The target is the sporulation protein YabP from Bacillaceae.

Target sequence: MDSTGGKTVEHDVTMRGRKVIEITGVKQVESFDSEEFLLETVMGFLSIRGQNLQMKNLDVDKGVVSIKGKVYDLVYVDEHGGDKAKGLFSKLFK

Starting minibinder: NNYYNMEGLSEEEKRARYKEGFRIFLPLLKKHGVKLILKTKSDVYSLKRFVKEHAGEISERQFALIMNFFKFLMRMMFGEDQ

Predicted complex (target, then binder):
């Protein structure tokens, strides 16, 4: 037990009942609306798509985002935000 | 284009405007070292005040988009219980 502070440096995704999703290791929220969240995480950019998505809380200092709503998918984009469509585009063609 | 008036816009157009407002808002926070923390209504009010105090750093259009985003944010996070 040699941790001296600094919580939520690890990136975890926890989803309960396909209705609530909690994400750690979040560096920033790049964009969001009721159908999509785009998050920059310590493990890359994460796209969360769904319906009637609501942000329950956000704390970029602790690196936490809580989202409520009907989740359709979660997709990691391998390139920085400007190329996120390219990653999703490749998925559609494969 | 009247960015102050959302009347007549489809839900998709409204969401696009809210996203644009957020994208203008984030760099303003970053420029001033303000951390984005949204847990309570008070957090939103404090961020809204920050934007008003720094309105001179952005255009009238940008300010309006951020204010529309805050309206959306209040609804999204806290809802209006009917």
């Amino acid at each position: 037990m040699d941790s001296t502070g600094g919580k939520t440096v690890e990136h975890d995704v926890t989803m309960r009942g396909r209705k609530v999703i909690e994400i750690t290791g979040v560096k920033q929220v790049e964009s969001f609306d009721s159908e999509e969240f785009l998050l920059e995480t310590v493990m890359g950019f994460l796209s969360i798509r769904g319906q009637n998505l609501q942000m329950k809380n956000l704390d970029v200092d602790k690196g936490v985002v809580s989202i409520k709503g009907k989740v359709y998918d979660l997709v990691y984009v391998d390139e920085h935000g400007g190329d996120k469509a390219k990653g999703l585009f490749s998925k559609l063609f494969k | 284009n009247n960015y102050y008036n959302m009347e007549g816009l489809s839900e998709e157009e409204k969401r696009a405007r809210y996203k644009e407002g957020f994208r203008i808002f984030l760099p303003l926070l970053k420029k001033h070292g303000v951390k984005l923390i949204l847990k309570t209504k008070s957090d939103v009010y404090s961020l809204k005040r920050f934007v008003k105090e720094h309105a001179g750093e952005i255009s009238e259009r940008q300010f309006a988009l951020i204010m529309n985003f805050f309206k959306f944010l209040m609804r999204m996070m806290f809802g209006e219980d009917q």

All structures and binding effects here are computational predictions, with no experimental measurements behind them.

## Mutant 1

Problem: The binder's first-helix Phe22 lies against target strand residues Val29 through Phe32. Which way does changing phenylalanine 22 to lysine shift affinity?

Solution: Sharply downward, by prediction. No reliable complex emerges, probably because a flexible, charged chain cannot replace the ring's broad packing surface.

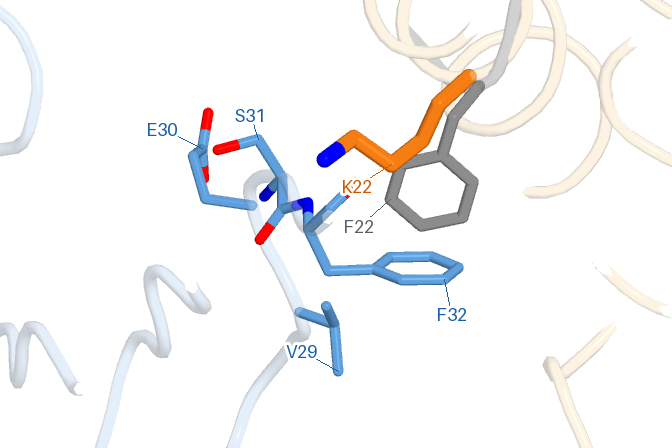
Phenylalanine 22 (old side chain, gray) to lysine (new, orange), overlaid on the earlier pose beside target Val29 through Phe32 (blue). Throughout, dashed lines are the polar contacts of just the one model drawn; a bond that most other predictions lack is treated as absent in the text.

## Mutant 2

Problem: Binder loop residue Leu38 packs against and shares a backbone hydrogen bond with target Leu58. Third-helix Met76 touches target Phe32, Phe37, Gln54 and Met55. What does changing leucine 38 and methionine 76 to tyrosine do?

Solution: It greatly reduces predicted affinity, leaving the pose uncertain. Either ring could crowd its site.

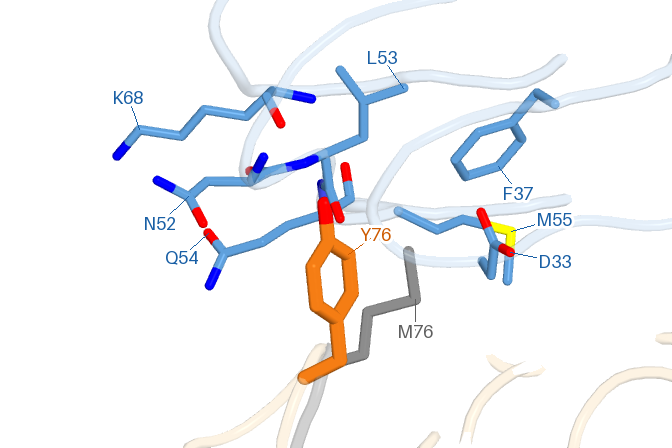
Methionine 76 to tyrosine, overlaid on the earlier pose near target Phe37, Gln54 and Met55.

## Mutant 3

Problem: Leu73, in the binder's third helix, rests on target Phe32. Does changing leucine 73 to histidine keep, gain or lose binding?

Solution: It likely loses much of it, and no dependable pose remains. A polar ring probably suits this hydrophobic contact poorly.

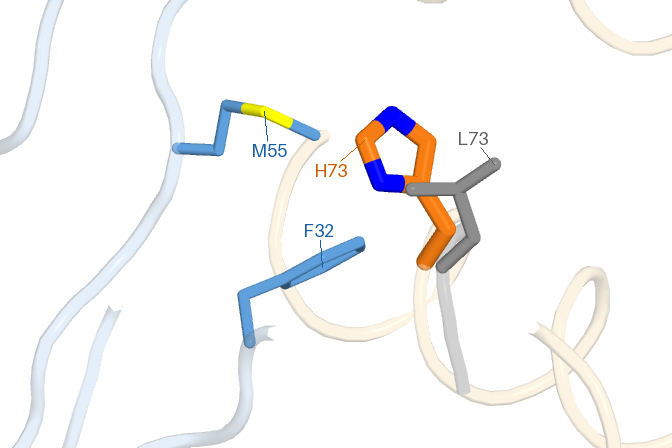
Leucine 73 to histidine, overlaid on the earlier pose near target Phe32 and Met55.

## Mutant 4

Problem: Binder loop residue Lys39 forms a salt bridge with target Asp59, close to target Lys62. Where does changing lysine 39 to tyrosine move affinity?

Solution: Upward, by prediction, making this the best design so far. Tyr39 packs against target Asn57 and Asp59 and hydrogen-bonds to the latter, plausibly keeping a polar link without repelling Lys62. Binder Met76 also gains a backbone hydrogen bond with target Met55.

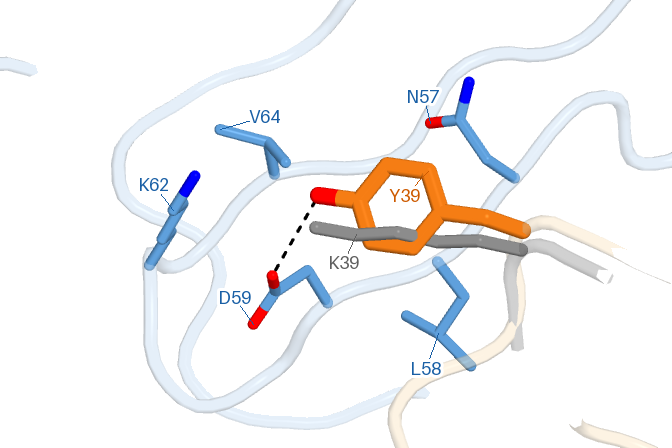
Lysine 39 to tyrosine, near target Asn57, Asp59 and Lys62.

## Mutant 5

Problem: Binder Asn5 has no lasting target contact, while Tyr39 touches target Asn57 and Asp59. What comes of changing asparagine 5 to aspartate and tyrosine 39 to lysine?

Solution: Predicted affinity falls. Asp5 makes no steady contact, and Lys39 restores both the salt bridge and the like-charge pairing. The lysine is the likelier cause, though this pair cannot establish that.

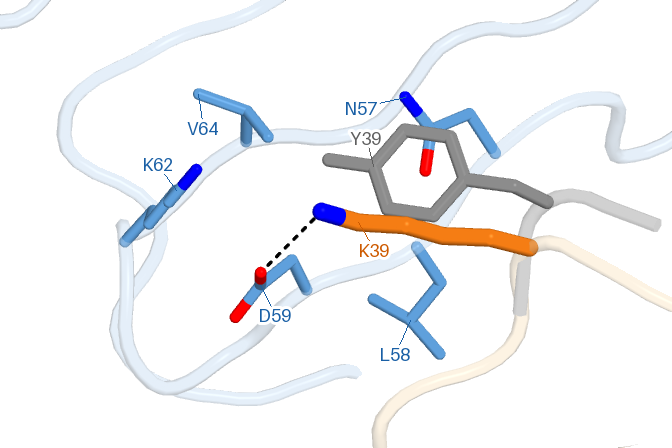
Tyrosine 39 to lysine, near target Asn57, Asp59 and Lys62.

## Mutant 6

Problem: The binder's third-helix Met77 touches target Met55. How should binding fare after changing methionine 77 to aspartate?

Solution: A large loss is expected. Asp77 forms a salt bridge with target Lys68 but leaves Met55, and binder Met76 loses target Asp33, Ser34 and Phe37. The charge pair apparently cannot repay the lost packing.

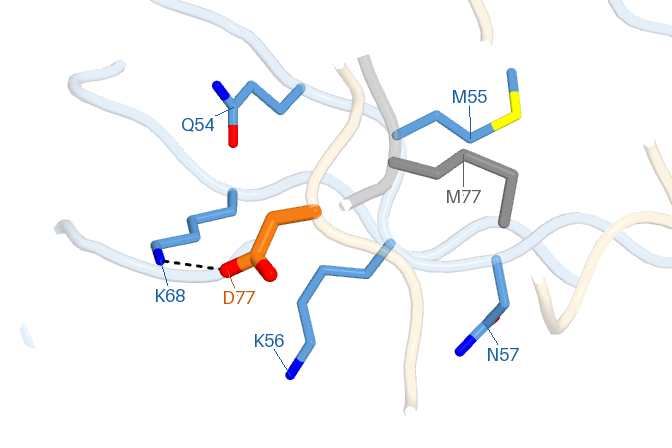
Methionine 77 to aspartate, near target Met55 and Lys68.

## Mutant 7

Problem: Tyr3, near the binder's N-terminus, makes no steady target contact. Which way does changing tyrosine 3 to glutamate shift affinity?

Solution: Neither way; predicted affinity is about the same. Glu3 also stays off the interface, and the replacement is not kept.

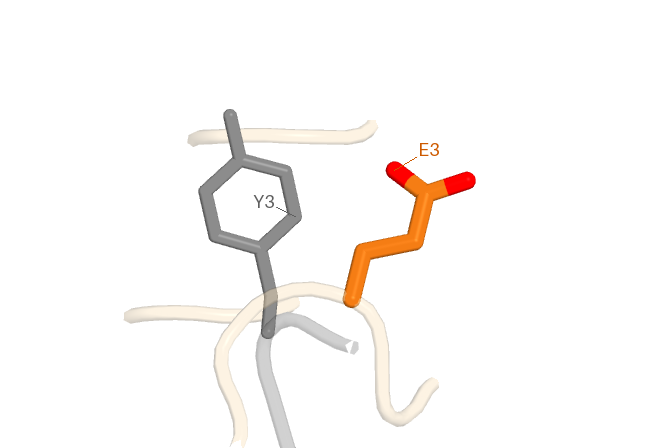
Tyrosine 3 to glutamate, with the old binder overlaid on the new pose and no target residue close enough to draw.

## Mutant 8

Problem: Binder Leu38 meets target Leu58, and third-helix Phe72 covers target Phe32 and Asp33. What does changing leucine 38 to asparagine and phenylalanine 72 to glutamate do?

Solution: It sharply lowers predicted affinity, with no trustworthy pose. Both replacements remove hydrophobic surface, and glutamate may repel Asp33; their effects cannot be separated.

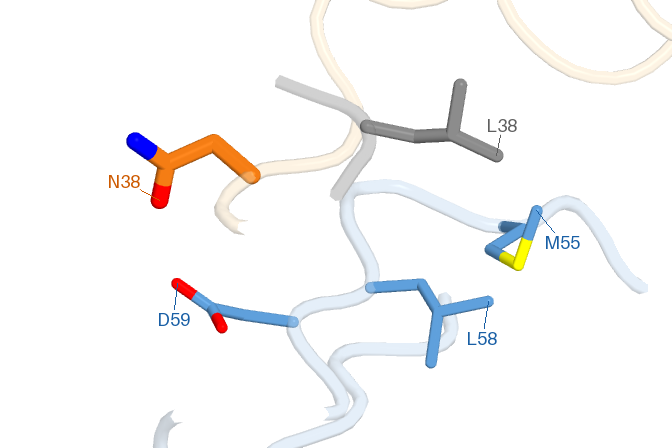
Leucine 38 to asparagine, overlaid on the earlier pose near target Met55, Leu58 and Asp59.

## Mutant 9

Problem: Binder loop residue Ile37 leans on target Asp59. Does changing isoleucine 37 to valine keep, gain or lose binding?

Solution: It likely keeps it. Val37 holds the same contact, suggesting the extra carbon matters little. The best design so far stays unchanged.

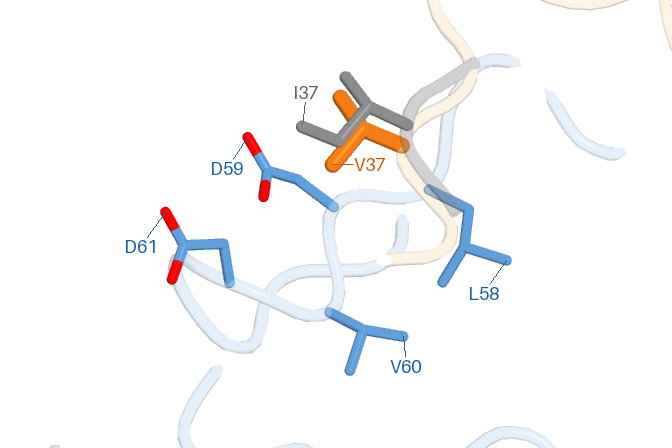
Isoleucine 37 to valine, beside target Leu58 through Asp61.

## Mutant 10

Problem: Binder Ile37 touches target Asp59, while third-helix Lys71 and Met74 lack steady target contacts. Where does affinity go on changing isoleucine 37 to valine, lysine 71 to proline and methionine 74 to phenylalanine?

Solution: Upward, by prediction, and all three carry forward. Val37 keeps its contact and the others gain none, so contacts do not explain the result. Valine alone was neutral, which points to the helix replacements or the combination.

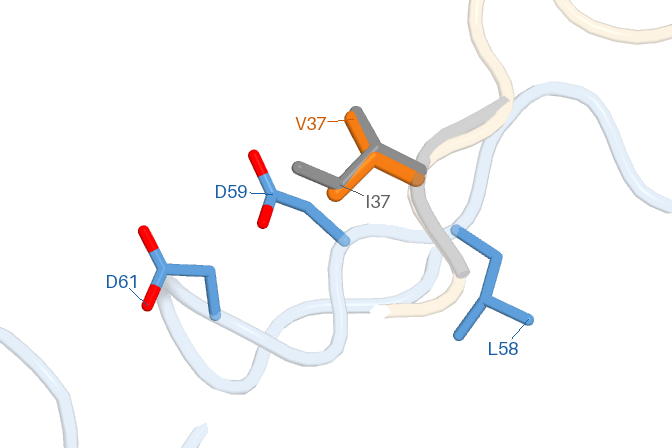
Isoleucine 37 to valine, beside target Leu58, Asp59 and Asp61.

## Mutant 11

Problem: In the binder, first-helix Lys19 forms a salt bridge with target Asp33, loop residue Lys35 touches target Asp61, and Phe72 covers target Phe32 and Asp33. What follows from changing lysine 19 to glutamine, lysine 35 to arginine and phenylalanine 72 to leucine?

Solution: Predicted affinity drops steeply. Arg35 gains a salt bridge with Asp61 and a hydrogen bond to target Val60's backbone, but Gln19 only grazes Asp33 and Leu72 scarcely reaches Phe32. Those losses probably outweigh the gains.

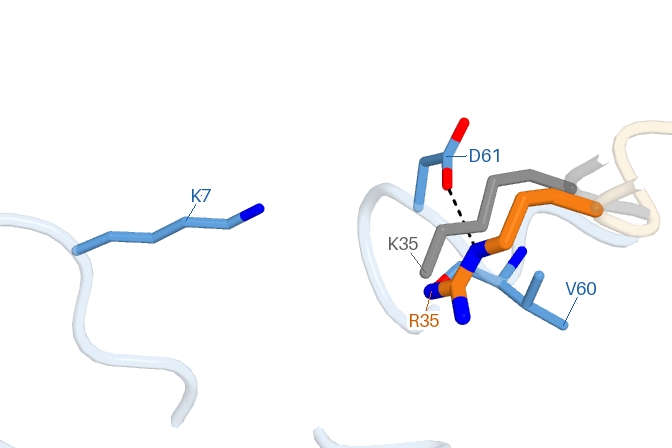
Lysine 35 to arginine, near target Lys7, Val60 and Asp61.

## Mutant 12

Problem: Binder Leu73 sits against target Phe32. Is binding kept, gained or lost on changing leucine 73 to phenylalanine?

Solution: Much is likely lost. Phe73 still touches Phe32, so contacts offer no explanation. Given the histidine result, rings may fit this space badly.

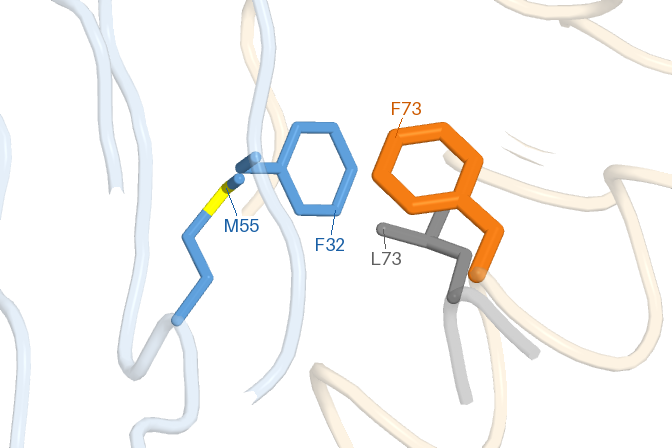
Leucine 73 to phenylalanine, near target Phe32 and Met55.

## Mutant 13

Problem: Binder Tyr39 packs against target Asn57 and hydrogen-bonds to Asp59. Which way does changing tyrosine 39 to lysine, alone, shift affinity?

Solution: Downward, by prediction. Lys39 touches both residues and forms a salt bridge with Asp59, but repulsion from target Lys62 may offset it. This supports lysine as the cause in mutant 5.

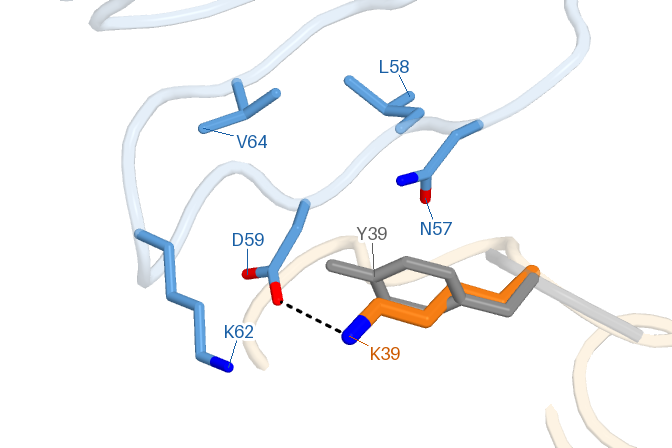
Tyrosine 39 to lysine, beside target Asn57, Asp59 and Lys62.

## Mutant 14

Problem: Binder loop residues Leu36 and Leu38 both touch target Leu58 and form backbone hydrogen bonds with target Val60 and Leu58, respectively. What does changing leucine 36 to threonine and leucine 38 to tyrosine do?

Solution: It greatly reduces predicted affinity, and the pose becomes unreliable. Smaller, polar threonine or bulky tyrosine could disturb the packing that supports this backbone pairing.

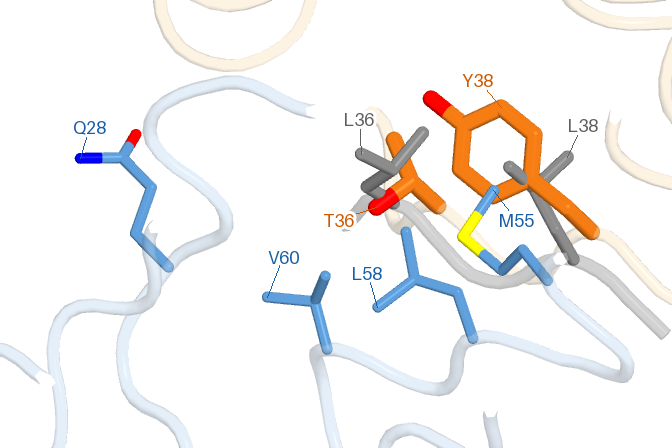
Leucine 36 to threonine and leucine 38 to tyrosine, near target Leu58 and Val60.

## Mutant 15

Problem: Binder Tyr39 engages target Asn57 and Asp59. Does changing tyrosine 39 to isoleucine keep, gain or lose binding?

Solution: It likely loses binding. Ile39 touches only Asn57. Avoiding positive charge seems insufficient, and tyrosine's link to Asp59 probably matters too.

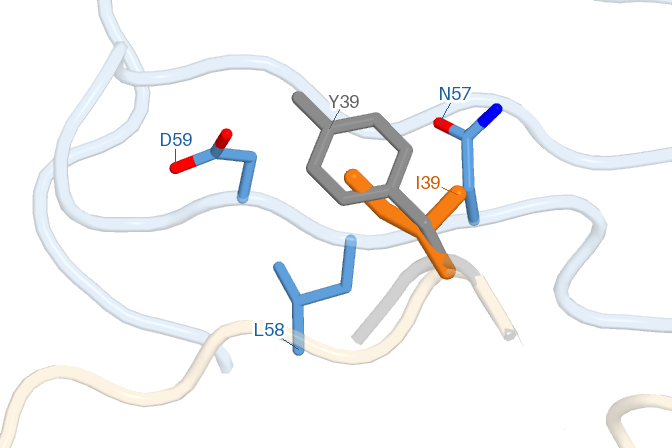
Tyrosine 39 to isoleucine, with the old binder overlaid on the new pose near target Asn57 and Asp59.

## Mutant 16

Problem: In the binder's first helix, Phe22 covers target Val29 through Phe32, while Pro27 has no lasting target contact. Where does changing phenylalanine 22 to tyrosine and proline 27 to arginine move affinity?

Solution: Upward, by prediction, and both are kept. Tyr22 preserves the packing and adds a hydrogen bond to Val29's backbone. Arg27 makes no steady contact, but removing proline may stabilize the helix. Either could contribute.

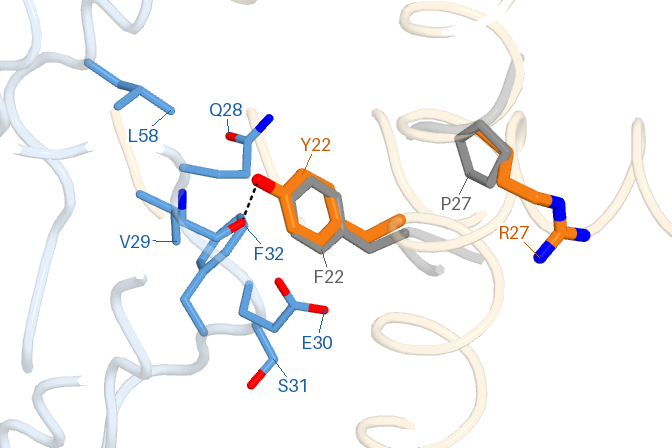
Phenylalanine 22 to tyrosine and proline 27 to arginine, near target Gln28 through Phe32.

## What YabP wants

Mutant 16 is the best overall, with a confidently modelled interface and far better predicted binding than the start. It carries Tyr22, Arg27, Val37, Tyr39, Pro71 and Phe74.

Final sequence: NNYYNMEGLSEEEKRARYKEGYRIFLRLLKKHGVKLVLYTKSDVYSLKRFVKEHAGEISERQFALIMNFFPFLFRMMFGEDQ

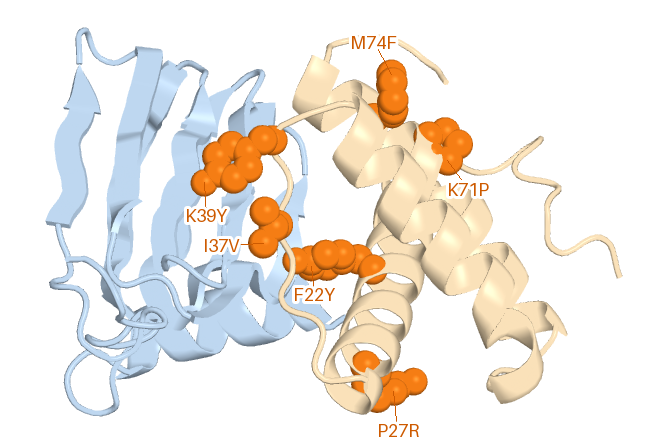
The final complex, with the target pale blue, the binder pale orange and side chains that differ from the start as orange spheres.

The predictions favor hydrophobic packing around target Phe32 and Met55: an aromatic ring at binder position 22, leucine at 73 and methionine at 77. Along target Asn57 through Val60, they favor tyrosine at binder position 39 and accept isoleucine or valine at 37.

Binder Leu36, Leu38, Phe72, Met76 and the Lys19 salt bridge to target Asp33 also look worth keeping, though each was replaced only in combination. In the binder, the predictions argue against lysine at 22, aspartate at 77, rings at 73, and lysine or isoleucine at 39, and against trading packing for a new salt bridge.